Minibinder variants against Vibrio TorT

The target is TorT, the periplasmic protein of the TMAO reductase system from Vibrio.

Target sequence: SGDLPVFATVNQLVLNEHQRPQLKGSVGVDWYWMGYQAGRYLATKHPAGSGVVQVALLLGPNNRGGTKPVLQGFNAAVQDSDVKVVVHLSADNDKELQRNLVQQVIETQTIDYIIGSAVAIEAAISELRSSGKSQQIGLVSTYLSHGVYRGLLRHKVEFAPTDQMVKQGRLSVEQAVQFLRSVP

Starting binder sequence: STRTERQPFSDDDGIVELLVEIDPARKRLTAVLPDGSNLTADLVRDGPFEVLFVRVDDRILVLRLN

Folding the sequences together gives this model.
Amino acid sequence: SGDLPVFATVNQLVLNEHQRPQLKGSVGVDWYWMGYQAGRYLATKHPAGSGVVQVALLLGPNNRGGTKPVLQGFNAAVQDSDVKVVVHLSADNDKELQRNLVQQVIETQTIDYIIGSAVAIEAAISELRSSGKSQQIGLVSTYLSHGVYRGLLRHKVEFAPTDQMVKQGRLSVEQAVQFLRSVP
Amino acid sequence: STRTERQPFSDDDGIVELLVEIDPARKRLTAVLPDGSNLTADLVRDGPFEVLFVRVDDRILVLRLN
């Protein structure tokens, strides 16, 4: 077989962090997978029969970048669950534009989650705090950014996927490497 | 068989030792972080993908390795 040991594979990625162009060049961002993971997180928490939850999607610009495959992956993951998309708003991934969409959603909709681009989710952290709705609305990102990662550590964001290694804060790639090196 | 190891952990406040429980059969690592949060890292196969599933209390980060 051609299978590398799992622990050597993770260790190799961590050790070659400064060689990221090589890793990215051989593995592009799979936006469908990213959307699917966000959807699966919610569908697992809210399977069919568990009680309908209402969600808003703020995935970025319509018909550009990764938004379409993210949406396709998300919908595939939630289609047989109690997760119901009640609103989907689009704008460029600009901080002000995404903040305006967040404000619109929390003022006009009753929702349990916002799923969005990292830009939308970073804006949502601030807007939920300012509006006093941080305990009522959960945040799920479709990709990782520094702000989303800090949000995960600070209990502001529930979930994020990434196809890249992360090397900051309390959830460090160094812990993953030590895990691999410690197992025979 | 599971085992416990001391592993360095680096955060903004410096370097501390964590007691890490390693379960090779489950490909799972668990630890209690300095702030009391429970960390679990699972190495799992998800279809054609190999992922590191990291949970800190009820927050989740999923890292795709291939």

All structures and binding effects described here come from computation rather than measurement.

1. What happens when the starting binder changes proline 8 to glutamine and arginine 59 to glutamate? Predicted affinity decreases. Pro8 has no steady target contact, but Arg59, on strand 6, lies against the target's Leu152, His155 and Glu158 and hydrogen-bonds to His155. The variant cannot be placed reliably. Repulsion from Glu158 is a plausible cause, although the two mutations are not tested separately.

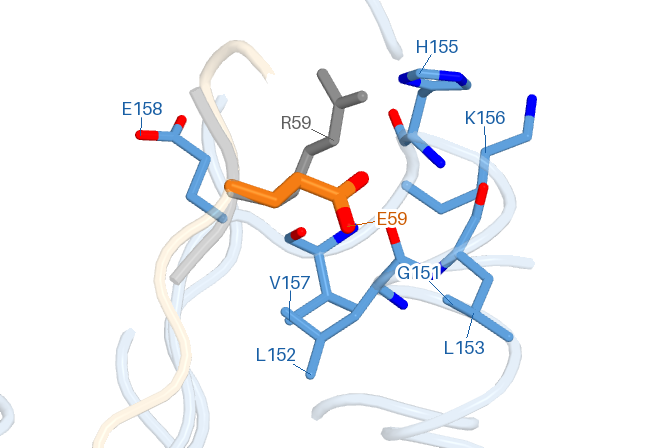
Arginine 59 to glutamate near target Leu152, His155 and Glu158, with the old side chain gray, the overlaid new one orange and target residues blue. Dashes in these pictures mark polar contacts in a single prediction; the text follows the consensus of the predictions, so the two can differ.

2. How does glutamate 50 to asparagine, on the binder's strand 5, affect the design? It decreases predicted affinity, and the binding position becomes uncertain. The mutation shortens the side chain and removes its charge, but Glu50 has no consistent target partner here, so the contacts do not explain the loss.

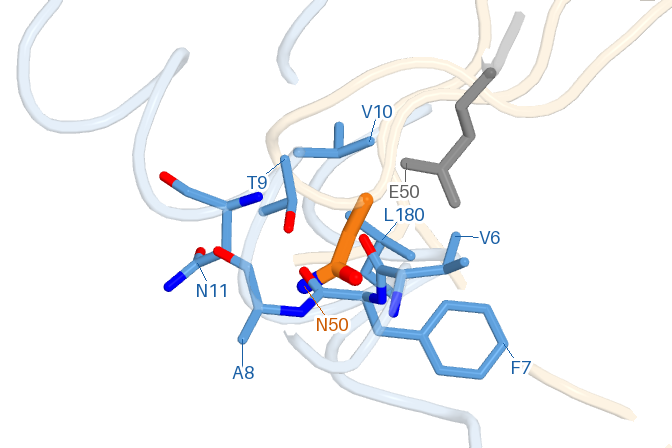
Glutamate 50 to asparagine, overlaid on the earlier pose near target Val6, Phe7 and Leu180.

3. What follows from leucine 61 to phenylalanine on the binder's strand 6? Predicted affinity decreases. Leu61 nestles against the target's Leu144 and Leu152, while the variant has no dependable pose. Both side chains are hydrophobic, which suggests that the larger, rigid ring fits this patch poorly.

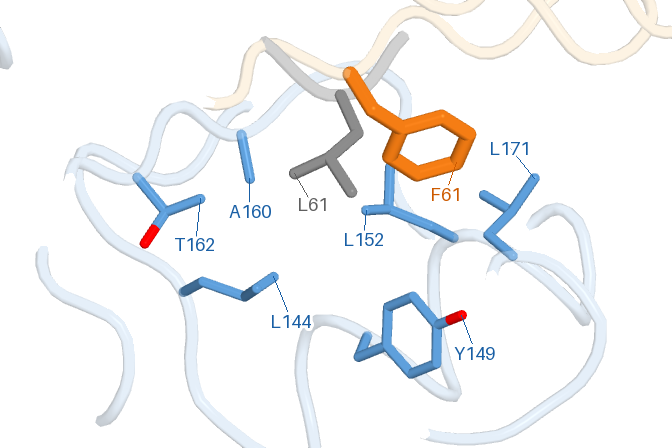
Leucine 61 to phenylalanine, overlaid on the earlier pose near target Leu144, Leu152 and Ala160.

4. How does the binder fare with lysine 27 to tyrosine and phenylalanine 49 to glutamate? Its predicted affinity decreases. Lys27, on strand 3, only grazes target Val6, whereas Phe49, on strand 5, rests against target Trp33. The variant's placement is uncertain. Trading an aromatic contact for a charge is the likelier cause, though either mutation could contribute.

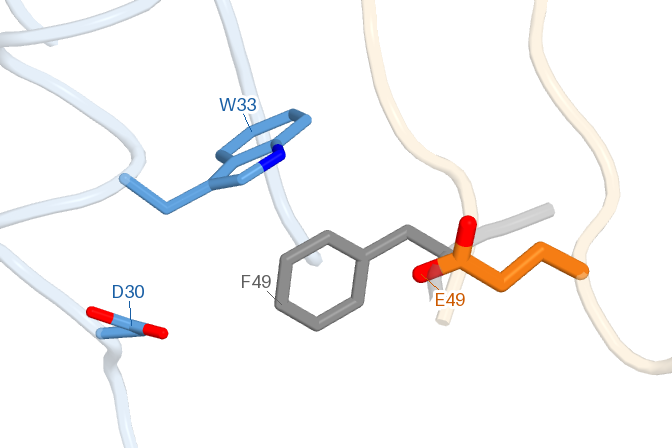
Phenylalanine 49 to glutamate, overlaid on the earlier pose beside target Asp30 and Trp33.

5. What does aspartate 46 to glutamine do on the binder's strand 4? The result is a decrease in predicted affinity. Asp46 hydrogen-bonds to target Gln37 and forms a salt bridge with target Arg40. No reliable complex emerges with glutamine, which can hydrogen-bond but is neutral, so the negative charge probably matters.

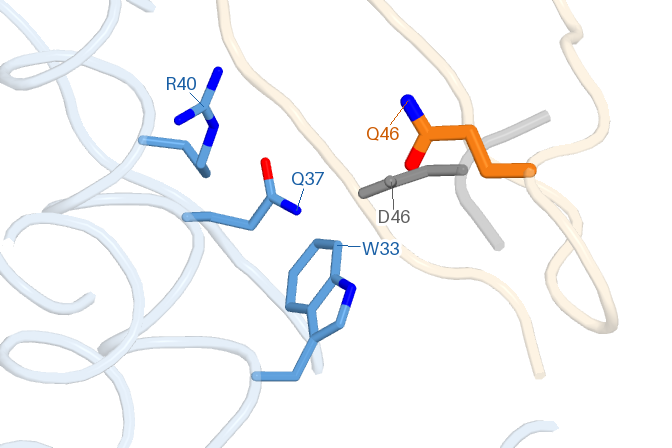
Aspartate 46 to glutamine beside target Trp33, Gln37 and Arg40.

6. What if the binder combines arginine 3 to isoleucine with arginine 64 to serine? Predicted affinity decreases, leaving the starting design as the current lead. Arg3 has no steady partner. Arg64, on strand 6, lies against the target's Asp30, Trp33 and Asp163, forms a salt bridge with Asp30 and shares backbone hydrogen bonding with Thr162. Serine lacks the reach and charge for this acidic patch, which may explain the loss and the variant's uncertain pose.

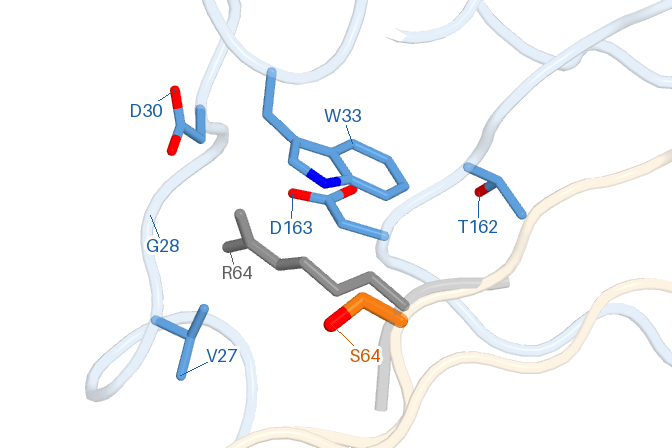
Arginine 64 to serine, overlaid on the earlier pose near target Asp30, Trp33 and Asp163.

7. What comes of serine 10 to aspartate together with arginine 64 to lysine? Predicted affinity increases, and this variant becomes the current lead. Binder Lys64 keeps the salt bridge to target Asp30, the contacts with Trp33 and Asp163 and the backbone bond to Thr162. On strand 1, position 10 goes from brushing target Glu174 to brushing Arg170. The binder also shifts, bringing its Gln7, Leu29 and Leu52 against the target's Phe179, Ala176 and Val177, respectively. That added packing may explain the gain, which belongs to the pair of mutations.

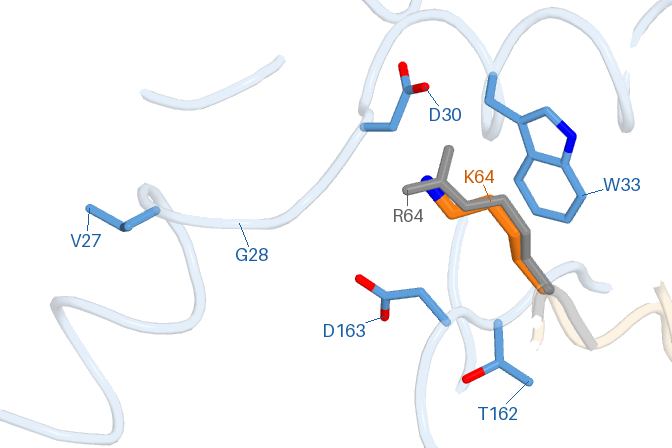
Arginine 64 to lysine near target Asp30, Trp33, Thr162 and Asp163.

8. How does the current lead respond to arginine 3 to lysine and leucine 29 to valine? Predicted affinity decreases sharply. Binder Arg3 still lacks a steady contact, but Leu29, on strand 3, sits against Ala176 and Leu180 in a target helix. The shorter valine may fail to reach them, although there is no trustworthy pose to check.

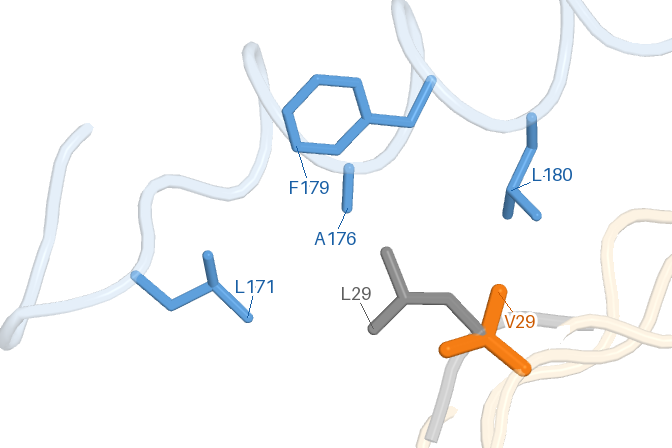
Leucine 29 to valine, overlaid on the earlier pose near target Ala176, Phe179 and Leu180.

9. What is the effect of phenylalanine 9 to methionine with arginine 28 to glutamine? This round brings a large decrease in predicted affinity. Binder Phe9, on strand 1, presses against the target's Arg170 and Leu171, while binder Arg28 only skims Leu180. The variant's binding position is unresolved, and losing the broad aromatic ring seems the likelier reason.

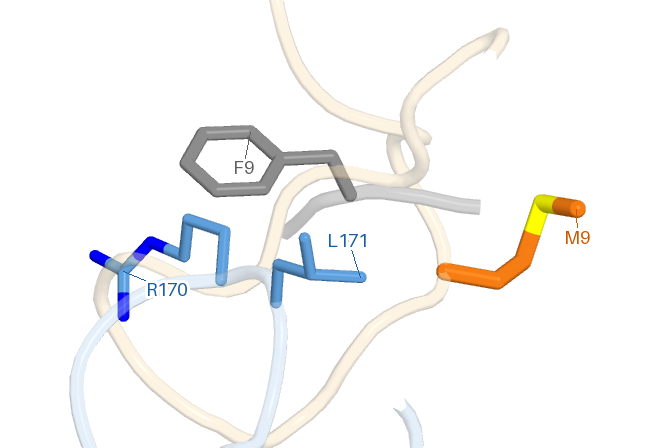
Phenylalanine 9 to methionine, overlaid on the earlier pose beside target Arg170 and Leu171.

10. Where do aspartate 12 to glycine and lysine 64 to arginine take the design? Predicted affinity increases, and both are carried forward. Binder position 12, in a loop, exchanges a salt bridge with target Arg170 for a backbone hydrogen bond to Arg150. The restored Arg64 keeps the links to target Asp30, Trp33 and Thr162. Elsewhere, binder Phe9 gains contact with target Ser172, Asp10 a backbone hydrogen bond to target Tyr149, and Asp13 a salt bridge with target Arg150. Glycine's flexibility may let the loop settle, but its effect is not isolated.

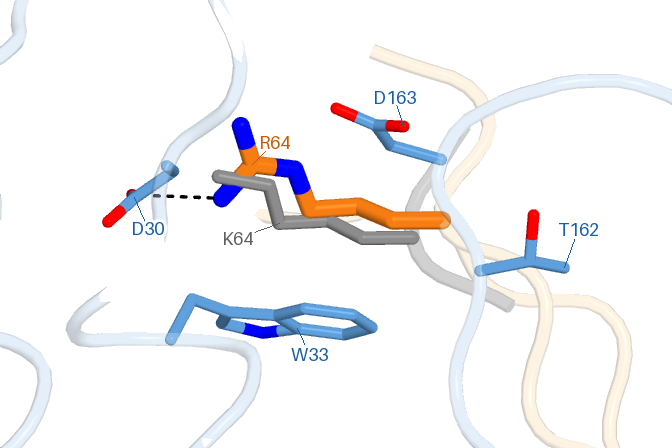
Lysine 64 to arginine, with the old binder overlaid on the new pose near target Asp30, Trp33 and Thr162.

11. What happens with proline 24 to leucine, in a binder loop? Predicted affinity increases, making this the current lead. Pro24 touches target Val183, whereas Leu24 meets the neighboring Pro184. A longer hydrophobic side chain and a less constrained backbone may suit this end of the target chain.

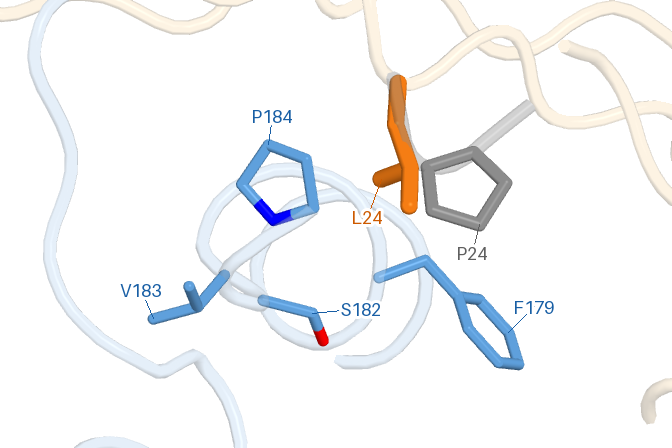
Proline 24 to leucine near target Phe179, Val183 and Pro184.

12. How do glutamate 50 to threonine and leucine 52 to glutamine, both on the binder's strand 5, play out? Together they greatly decrease predicted affinity. Glu50 now forms a salt bridge with target Arg181, and Leu52 lightly contacts the target's Val173, Ala176, Val177 and Leu180. The variant finds no convincing pose. Either losing the charge pair or placing a polar amide beside that hydrophobic helix face could be responsible.

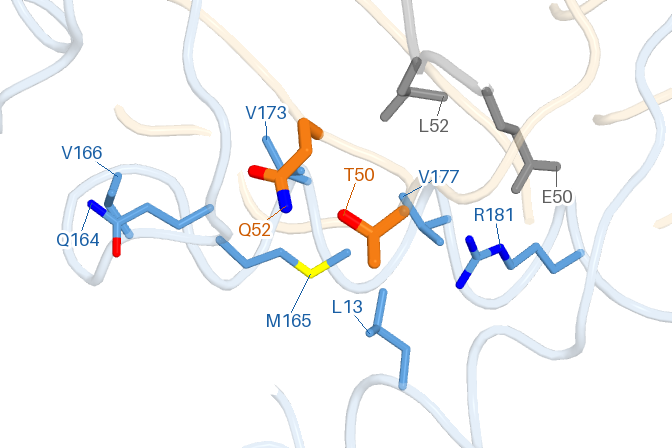
Glutamate 50 to threonine and leucine 52 to glutamine, overlaid on the earlier pose near target Val173, Val177 and Arg181.

13. What about glutamate 5 to isoleucine with aspartate 11 to histidine? Predicted affinity decreases steeply. Binder Glu5, on strand 1, leans on target Phe179, and the loop residue Asp11 makes a backbone hydrogen bond to target Arg154. Removing an acid near that arginine might hurt, but the variant cannot be positioned reliably and the contacts leave the cause open.

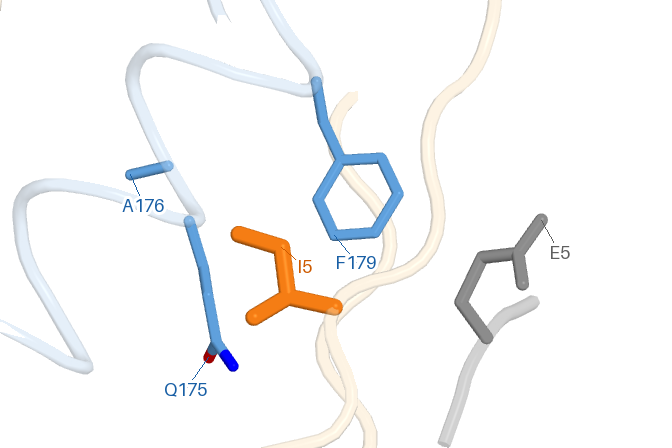
Glutamate 5 to isoleucine, overlaid on the earlier pose near target Gln175, Ala176 and Phe179.

14. What results from valine 56 to isoleucine and leucine 63 to methionine? There is an increase in predicted affinity, and both join the current lead. Binder position 56, on strand 5, grazes target Leu153 before and after. On strand 6, Met63 keeps leucine's contacts with target Thr162 and Met165 and trades Asp163 and Gln164 for Glu174. The pose shifts, and binder Asp35 gains a hydrogen bond to target His155. The benefit may come from this repositioning, and neither mutation can take sole credit.

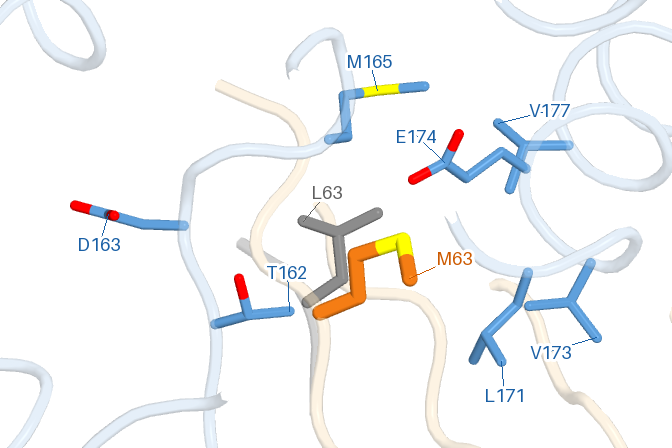
Leucine 63 to methionine near target Thr162, Met165 and Glu174.

15. How does the binder do with isoleucine 60 to valine and methionine 63 to glutamine, both on strand 6? Predicted affinity is essentially unchanged, so the current lead stays. Val60 preserves the packing against target Tyr41 and Phe159 and the backbone hydrogen bonds with Glu158 and Ala160. Gln63 retains only target Thr162, suggesting that methionine's other contacts are dispensable, unless the two mutations offset each other.

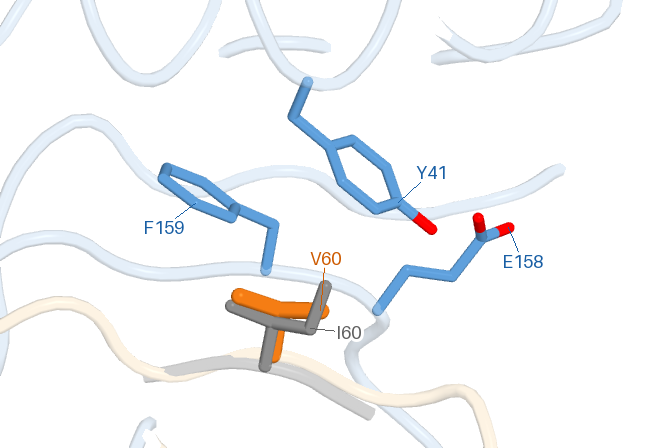
Isoleucine 60 to valine beside target Tyr41, Glu158 and Phe159.

The best design overall comes from round 14, with a large increase in predicted affinity over the start. It carries Asp10, Gly12, Leu24, Ile56 and Met63, with position 64 back at arginine.

Final binder sequence: STRTERQPFDDGDGIVELLVEIDLARKRLTAVLPDGSNLTADLVRDGPFEVLFVRIDDRILVMRLN

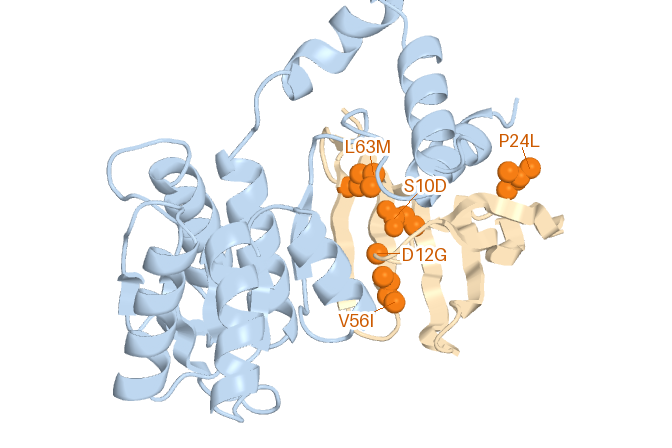
The whole final complex, with the target pale blue, the binder pale orange and side chains that differ from the start as orange spheres.

The predictions favor a binder whose strand 6 pairs with the target's backbone, joining binder positions 60, 62 and 64 to target Glu158, Ala160 and Thr162. Along that strand, they favor arginine at 59, a branched hydrophobic residue at 60, leucine at 61 and a long, positive side chain at 64 facing target Asp30. Binder Val62 covers target Trp33 and Phe159, while position 63 appears more tolerant.

Around this strand, the favored design sets Phe49 against target Trp33 and pairs its acids with target arginines: Asp46 with Arg40, Glu50 with Arg181, and Asp13 with Arg150 and Arg154. It also has glycine at 12, phenylalanine at 9 and leucines at 24, 29 and 52.

Single mutations argue against an aromatic ring at binder position 61 and neutral amides at 46 or 50. Paired mutations argue, less certainly, against reversing the charge at 59, shortening 29 or 64, making 49 or 52 polar, removing the ring at 9, and replacing the acids at 5 and 11 together.